Interface edits to an antibody Fv against a plant DJ-1/PfpI domain protein

The starting design was an antibody Fv modelled against a DJ-1/PfpI domain-containing protein from green plants. All structures were predicted by computation, and all outcomes came from assessing those predicted interfaces, with nothing measured.

Target: MRSNHDDEHTFKEFNPVQWTFDNPPRILVPIANGSEEMEAVIIIDMLRRAKANVVVASVEDKLDEAAKLSYDLIVLPGGLGGAQTFPNSETLVNLLKKQRESNKYYGAICASPGKKATAFPAMCNKLSDQSEVENRVVVDGNLITSRGPGTSIEFALAIVEKLLGRKLALELAKAVVFGRP

Starting design: VH: EVQLVESGGGVVQPGRSLRLSCAASGFTFSKHDMHWVRQAPGKGLEWVAVIEQDGNFKYYADSVKGRFTISRDNSKSTLYLQMNNLRAEDTAVYYCARDASTGIFTRYPPEESLDYWGQGTLVTVSS VL: QSVLTQPPSVSAAPGQKVTISCSGSSSNIEDEGVSWYQQLPGTAPKLLIYDDNKRASGIPDRFSGSKSGTSATLGITGLQTGDEADYYCGTYEDGYSAWVFGGGTKLTVL

Computed backbone of the complex, before any changes:
Amino acid sequence: MRSNHDDEHTFKEFNPVQWTFDNPPRILVPIANGSEEMEAVIIIDMLRRAKANVVVASVEDKLDEAAKLSYDLIVLPGGLGGAQTFPNSETLVNLLKKQRESNKYYGAICASPGKKATAFPAMCNKLSDQSEVENRVVVDGNLITSRGPGTSIEFALAIVEKLLGRKLALELAKAVVFGRP
Amino acid sequence: EVQLVESGGGVVQPGRSLRLSCAASGFTFSKHDMHWVRQAPGKGLEWVAVIEQDGNFKYYADSVKGRFTISRDNSKSTLYLQMNNLRAEDTAVYYCARDASTGIFTRYPPEESLDYWGQGTLVTVSS
Amino acid sequence: QSVLTQPPSVSAAPGQKVTISCSGSSSNIEDEGVSWYQQLPGTAPKLLIYDDNKRASGIPDRFSGSKSGTSATLGITGLQTGDEADYYCGTYEDGYSAWVFGGGTKLTVL
């Protein structure tokens, strides 16, 4: 477990005055055996660095309790195990349906076509859209998606930009030494 | 063809209000952050405000904070600037400008620039 | 109050080269992409250079940009009388401003 004790002053400097963190967004990250570890850990770490309230719940154990809360974002890591487990969780499917219907954010890291299974293929349709094919992260209304482990940092930063603003997302990129090429 | 057309400028007395509009066409308005930039007569460019794609986050120059409100209506492809409690120092041509970036981290590297500008609308604050 | 400092004016003869400097800090020029804008008399600004050194569409290669540390430079070669304009640097600014411009440089072509 890492402490971000030394980074606290950096976040304060970049937080917009017009937005406070006395009501941080609540985010659910469902996981399953075989979820992509790089994607899951990067998503969780980056969103917690942004001071979001991140709830991590295994589909097999904790999800029913987590489902009693409402979330500003529900976000799925990829991975073959998750692709088989997530669609079979009635609780998770209902949570995602409610999230979409209430116009709250939801998202996933999806497999590229032909590379590995995707838990919810309908969520990933925009990633192969001709107009989006060059984008490593796709934002389509309240749905945010990305392409794999190698885009996990961009995915998390795009989420921070949407939920907490551009200034904090850029500050976090600097804090984790995410370079601009 | 990208076009930005400002309107709503005019002559007002100090303490009064004006609302500027910027009609956008030729691009997907909802994918771009939008800016207001002003230029007092004979002076340089002064950035005023930005509003992010969905309208959820807004930033202002200190000189206008608390008096001006930037907003957008993506269904009408229109940007707005509500200017309250106007002062003589607010006299300027007001430009609407498009941010080239469609998301800082969606296409890397981001192209942070103001790539298209309107022709401006003049606001004169005079007793 | 400009955080980006530009000379107020520069001049040169047709056919010659000029450079226009833009001095800033680690919170803007050093860490962020620099863009340059041309404003011809009586017109709106037009983007010339973005991301430090990339030309906007339709901008001839006699316009160039560069950056070293906290300083950026616009170069114009083969000066033409039509280049007489005001030139501004701009960049994202850390903190609460989000965007800043330099004070502007008036180019006179004599």
């Amino acid at each position: 477990m890492r402490s971000n004790h030394d980074d606290e002053h950096t976040f304060k400097e970049f937080n917009p005055v017009q937005w406070t963190f006395d009501n941080p967004p609540r985010i659910l990250v469902p996981i399953a055996n075989g979820s992509e570890e790089m994607e899951a850990v990067i998503i969780i770490d980056m969103l917690r660095r942004a001071k979001a309230n991140v709830v991590v719940a295994s589909v097999e154990d904790k999800l029913d309790e987590a489902a009693k809360l409402s979330y500003d974002l529900i976000v799925l890591p990829g991975g073959l195990g998750g692709a088989q487990t997530f669609p079979n969780s009635e609780t998770l499917v209902n949570l995602l349906k409610k999230q979409r219907e209430s116009n709250k954010y939801y998202g996933a890291i999806c497999a590229s076509p032909g590379k590995k299974a995707t838990a919810f293929p309908a969520m990933c349709n925009k990633l192969s859209d001709q107009s989006e094919v060059e984008n490593r992260v796709v934002v389509d209304g309240n749905l945010i998606t990305s392409r794999g482990p190698g885009t996990s940092i961009e995915f998390a930063l795009a989420i921070v930009e949407k939920l907490l603003g551009r200034k904090l997302a850029l500050e976090l990129a600097k804090a984790v030494v995410f370079g601009r090429p | 063809e990208v076009q930005l057309v400002e309107s709503g400028g005019g002559v007002v007395q100090p303490g009064r209000s004006l609302r500027l509009s910027c009609a956008a066409s030729g691009f997907t308005f909802s994918k771009h952050d939008m800016h207001w930039v002003r230029q007092a007569p004979g002076k340089g460019l002064e950035w005023v405000a930005v509003i992010e794609q969905d309208g959820n986050f807004k930033y202002y120059a200190d000189s206008v904070k608390g008096r001006f409100t930037i907003s957008r209506d993506n269904s009408k492809s229109t940007l707005y600037l509500q200017m309250n409690n106007l002062r003589a120092e607010d006299t300027a041509v007001y430009y609407c400008a498009r941010d080239a970036s469609t998301g800082i981290f969606t296409r890397y590297p981001p192209e942070e620039s103001l790539d298209y500008w309107g022709q401006g609308t003049l606001v004169t604050v005079s007793s | 109050q400009s955080v980006l400092t530009q000379p107020p004016s520069v001049s040169a003869a047709p056919g010659q080269k000029v450079t226009i400097s833009c001095s800033g800090s680690s919170s803007n020029i050093e860490d962020e992409g620099v863009s340059w804008y041309q404003q011809l008399p009586g017109t709106a600004p037009k983007l010339l250079i973005y991301d430090d050194n990339k030309r906007a569409s339709g901008i001839p290669d006699r316009f160039s940009g560069s950056k070293s540390g906290t300083s950026a430079t616009l170069g114009i070669t083969g000066l033409q009388t039509g280049d007489e304009a005001d030139y501004y640097c701009g960049t994202y600014e850390d903190g609460y401003s989000a965007w800043v411009f330099g004070g502007g440089t008036k180019l006179t072509v004599l």

Residues are numbered sequentially along each chain, and those without a VH or VL label belong to the target. The Fv sat on the target's C-terminal helices and tail. VH CDR-H2 covered the stretch from K162 to K167, while CDR-H3 placed VH F105 among hydrophobic side chains and VH Y108 along the tail. Acidic residues from both chains paired with K162, R166, K174 and R180. Each trial was compared with the template, the best design up to that point.

In trial 1, VH Q53D + VH F105M + VL G95P was predicted to enhance engagement with the target. In CDR-H2, VH Q53 had only grazed K162, whereas aspartate formed salt bridges with K162 and R166. The ring of VH F105 had lain against L157, A169, L170, A173 and F178; the flexible methionine met E154, L157 and F178. In CDR-L3, proline gave up the backbone hydrogen bond from VL G95 to K167. The pose shifted, bringing VH I104 onto L157 and A169 and breaking salt bridges elsewhere to R166, K174 and R180. No edit could be credited alone, and all three entered the template.

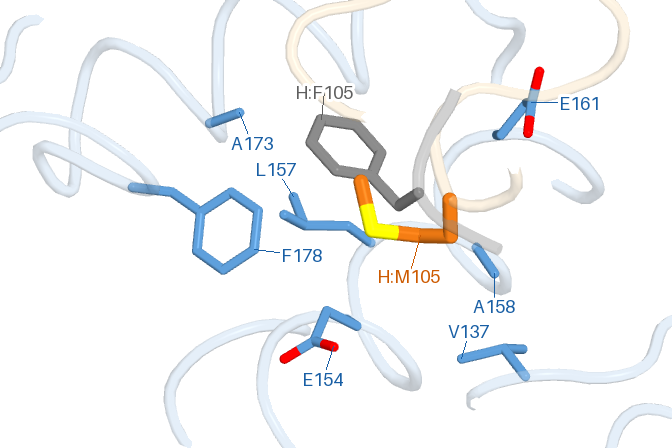
VH F105M near target E154, L157 and F178, with the old side chain gray, the new one orange and target residues blue. Throughout, dashed lines are the polar contacts of just the one model drawn; the description keeps to bonds found in a majority of the models.

In trial 2, VH D33T + VH Y108R was evaluated for binding, and the prediction was strongly unfavorable. In CDR-H1, VH D33 had formed a salt bridge with R166. VH Y108 had covered L170, A173, F178 and G179 and hydrogen-bonded to the F178 backbone. The variant could not be placed reliably, so its contacts were unknown. A charged arginine plausibly suited that nonpolar patch poorly.

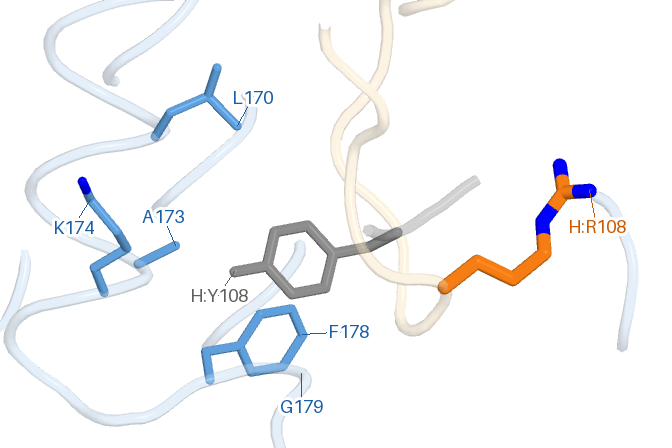
VH Y108R beside target L170, A173, K174, F178 and G179.

In trial 3, VH D33T + VL D94K seemed to help predicted binding. Threonine surrendered the salt bridge to R166 and kept only slight contact. In CDR-L3, lysine replaced an aspartate at the fringe of E171 and formed a salt bridge with it, a plausible benefit of reversing the charge. VH N56 gained a hydrogen bond to target Y105, although VH D53 came near the like-charged E161 and VL E32 lost its pairing with K174. Both edits were carried forward. Since VH D33T was tolerated here, VH Y108R was the likelier liability in trial 2.

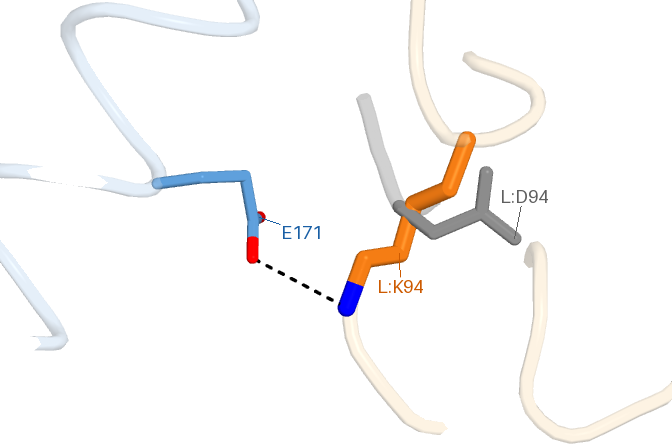
VL D94K beside target E171.

In trial 4, the predicted effect of VH M105F + VL K94D + VL P95G was a decrease in binding. Phenylalanine spread over L157, A158, A169, L170, A173 and F178 but left E154. Aspartate lost the E171 salt bridge, and glycine, like proline, touched the target only lightly. The pose moved, and VH T106 gained backbone hydrogen bonds to R136 and V137, while the bonds from VH N56 to target Y105 and VH T102 to R166 disappeared. Broader hydrophobic contact evidently did not offset the other changes.

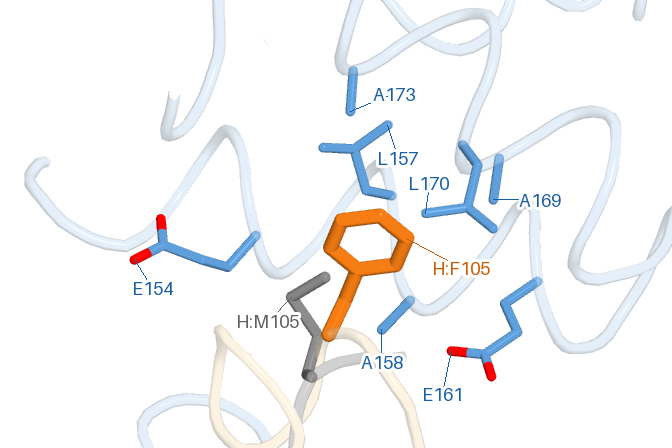
VH M105F among target E154, L157, A158, A169, L170 and A173.

In trial 5, VH R107Y + VL Y96G was predicted to be detrimental relative to the template. In CDR-H3, VH R107 had no persistent contact, and tyrosine merely brushed R180. Glycine removed the ring that VL Y96 had rested on L168, probably costing useful nonpolar contact. VL S97 reached K167, but VH Y108 left G179 and VH N56 lost its hydrogen bond.

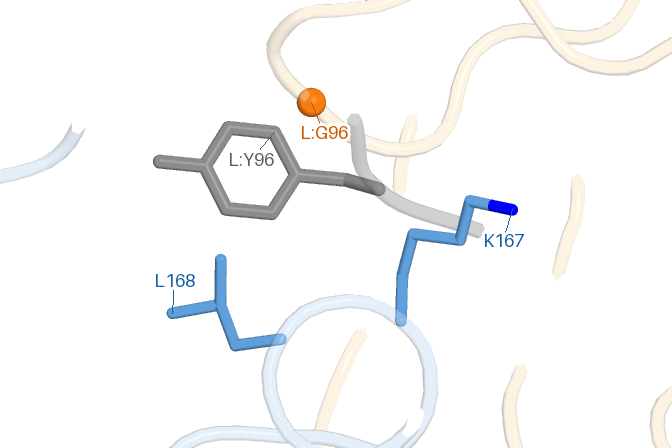
VL Y96G beside target K167 and L168.

In trial 6, VH R107Y + VL K94D was expected to impair engagement severely. Neither side chain at VH 107 held a lasting contact. VL D94 found a salt bridge with K174 in a shifted pose, but placed its negative charge near E171, the former partner of the lysine. The hydrogen bonds from VH N56 and VH T102 were also lost. Pairing with E171 appeared preferable, although the charge reversal was not isolated.

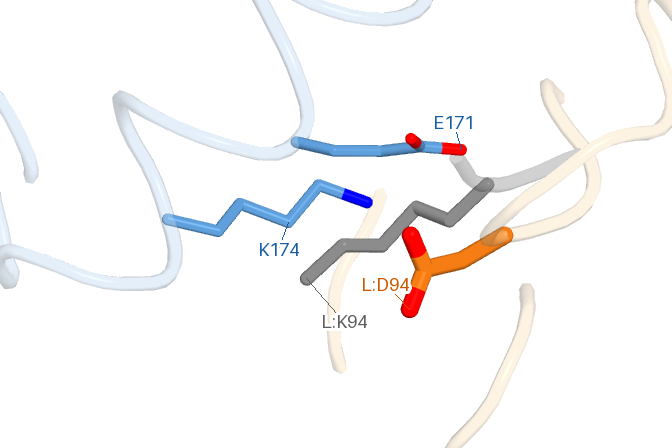
VL K94D near target E171 and K174, with the old binder laid onto the new pose.

In trial 7, the computed verdict on VH M105F + VH R107Y was strongly unfavorable. The edits replaced the methionine against E154, L157 and F178 and an arginine with no regular partner, and no dependable pose emerged. Two added rings may have disturbed CDR-H3, but there were no new contacts to test that idea.

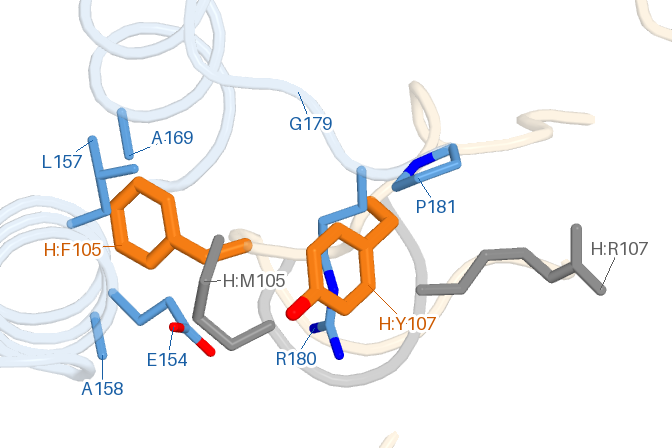
VH M105F + VH R107Y near target L157, A169, R180 and P181, with the variant laid onto the earlier design's pose.

In trial 8, VH M105F + VH E112M + VL Y96G seemed to hurt predicted binding. Phenylalanine again filled the wider hydrophobic patch, and the pose again moved. In CDR-H3, VH M112 traded the glutamate's salt bridge with K167 for nonpolar contact with L170, while VL G96 abandoned L168. At R166, a salt bridge from VH D99 appeared and the hydrogen bond from VH S101 was lost. Losing contacts on both K167 and L168 may have outweighed the gains.

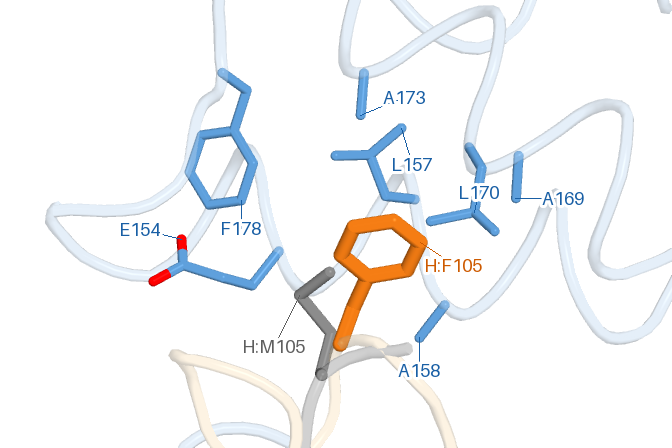
VH M105F near target L157, A158, A169, L170, A173 and F178.

In trial 9, VH E52L + VH Y108F + VL Y96F gave a large predicted decrease in binding. In CDR-H2, VH E52 had lain against G165 and R166 and hydrogen-bonded to the R166 backbone, which a leucine side chain cannot do. The other edits kept the rings that had met the L170 patch and L168 but removed their hydroxyls. With no reliable placement, the loss could not be assigned among these polar groups.

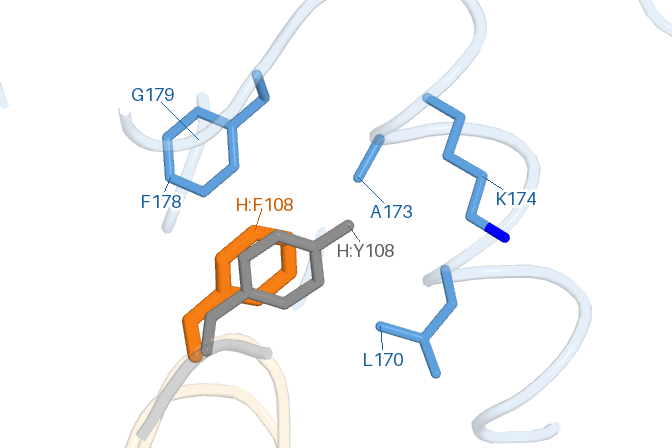
VH Y108F beside target L170, A173, F178 and G179.

In trial 10, VH T33D + VH R107Y was predicted to be highly detrimental. Aspartate restored the salt bridge to R166, while VH Y107 found no stable partner. VH D53 switched from K162 to R166, and VH N56 released target Y105. The added acid may have drawn CDR-H2 away from its earlier partners. Every variant carrying VH R107Y had lost ground, which its sparse contacts did not explain.

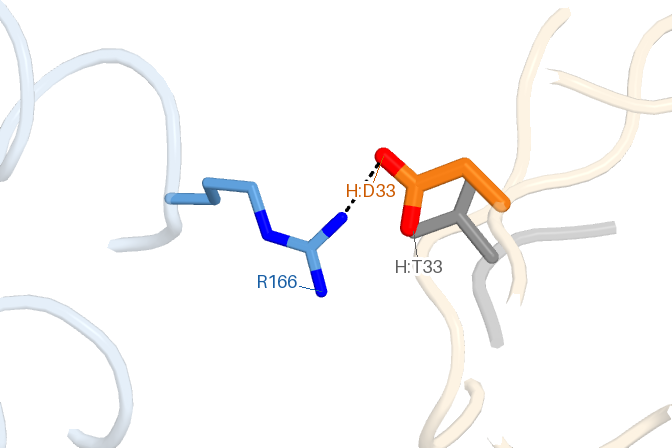
VH T33D beside target R166.

In trial 11, VH T33D + VL P95G was expected to impair engagement. VH D33 and VH D53 again both paired with R166. Proline had skimmed K167 and L168, and glycine skimmed only K167. Despite new bonds from VL E32 to K174 and VL S97 to K167, the VH N56 hydrogen bond and the VH E112 salt bridge were lost. Proline may have served mainly to stiffen CDR-L3.

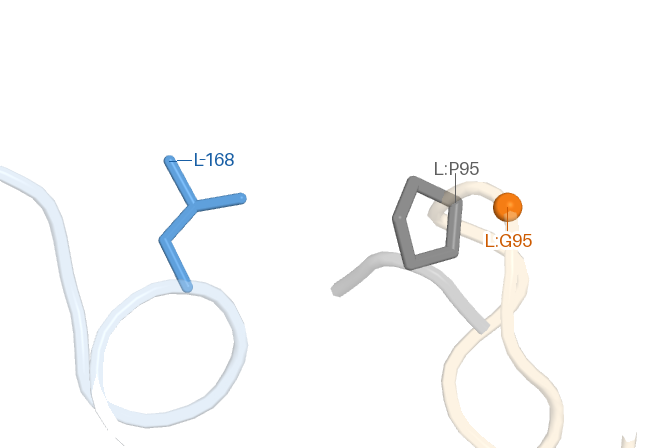
VL P95G beside target L168.

In trial 12, the prediction for VH F57N + VH M105F + VH E112Q was strongly unfavorable. The edits removed the CDR-H2 ring covering K162 through G165, replaced the methionine at L157 and neutralized the partner of K167. The complex could not be modelled with confidence, perhaps because several parts of the interface were disturbed together.

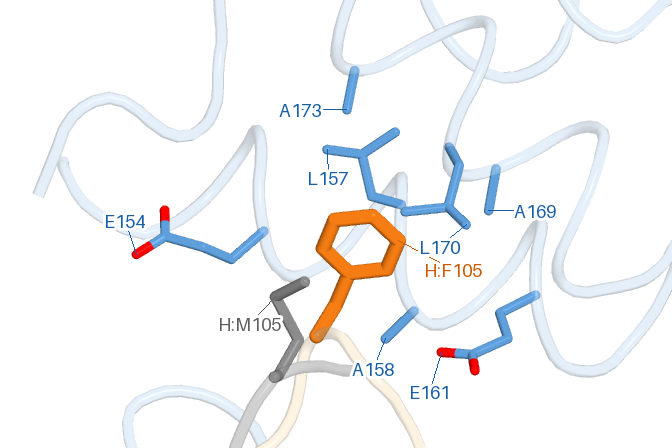
VH M105F near target E154, L157, A158, E161 and L170.

In trial 13, VH D54E + VH F57N + VL Y96D seemed to hurt predicted binding badly. The longer VH E54 kept the K162 salt bridge but lost the aspartate's hydrogen bond to target Y105. VH N57 retained only marginal contact with L164 and G165, and VL D96 left L168. The pose shifted and VH N56 also lost its bond. Small polar residues were apparently poor substitutes for the two rings.

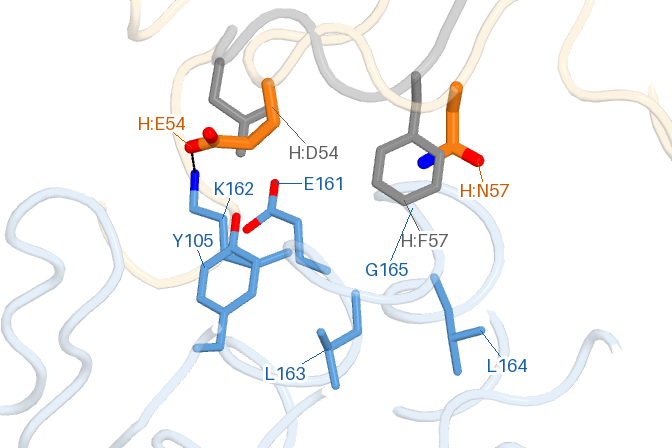
VH F57N + VH D54E near target Y105, E161, K162, L163, L164 and G165.

In trial 14, the predicted effect of VH M105F + VL P95G was a decrease in binding. VH F105 made its broader hydrophobic contacts and a backbone hydrogen bond to E161, while VL G95 had no regular contact. The shifted pose added a salt bridge from VH K31 to E132 and a hydrogen bond from VH T33 to R166, but lost those from VH N56 and VH S101. Phenylalanine may have favored a different seating, although it was never tested alone.

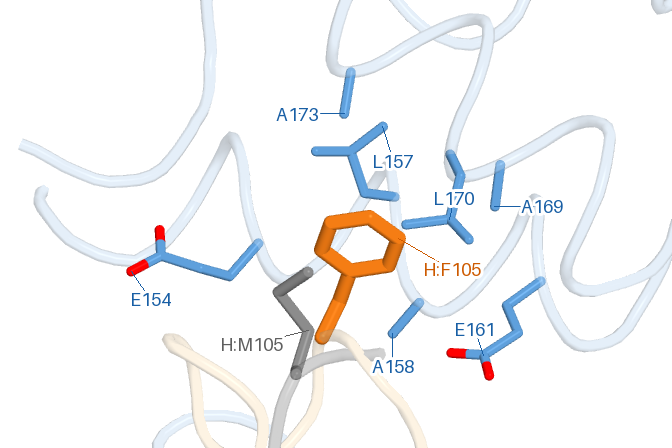
VH M105F among target L157, A158, E161, A169, L170 and A173.

The best design was that of trial 3, carrying VH D33T + VH Q53D + VH F105M + VL D94K + VL G95P. It was predicted to bind far better than the start, with moderate confidence in its interface.

Final design: VH: EVQLVESGGGVVQPGRSLRLSCAASGFTFSKHTMHWVRQAPGKGLEWVAVIEDDGNFKYYADSVKGRFTISRDNSKSTLYLQMNNLRAEDTAVYYCARDASTGIMTRYPPEESLDYWGQGTLVTVSS VL: QSVLTQPPSVSAAPGQKVTISCSGSSSNIEDEGVSWYQQLPGTAPKLLIYDDNKRASGIPDRFSGSKSGTSATLGITGLQTGDEADYYCGTYEKPYSAWVFGGGTKLTVL

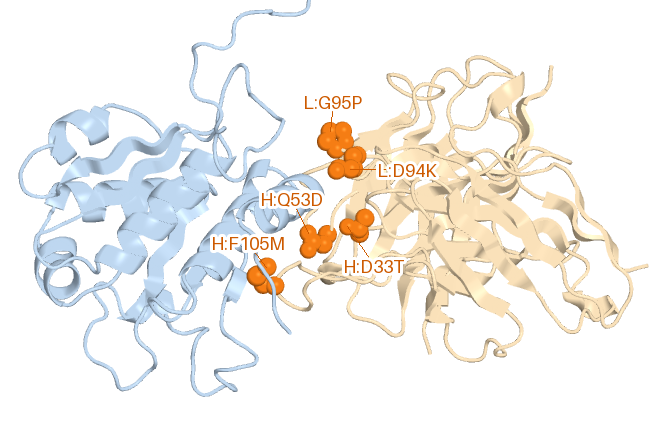
The final complex, with the target pale blue, the binder pale orange and side chains that differ from the start as orange spheres.

Because edits always came in groups, the preferences at single positions remain inferences. The predictions favored a polar CDR-H2, with VH E52 at the R166 backbone, aspartates at VH 53 and 54 facing K162, and VH D54 and VH N56 bonded to target Y105. The VH N56 bond was lost in every variant after trial 3 that could be placed. The hydrophobic face from L157 to F178 was best served by VH I104, a flexible methionine at VH 105 and tyrosine at VH 108, flanked by rings at VH 57 over K162 to G165 and VL 96 on L168. Charges were best matched locally, with VH E112 and VL E32 at K167, lysine at VL 94 beside E171, and neutral hydrogen bonds from VH S101 and VH T102 to R166. The predictions disfavored combinations that restored an acid at VH 33 or VL 94, put rings at VH 105 or 107, replaced VL P95 with glycine, or removed the interface aromatics, even when new contacts formed.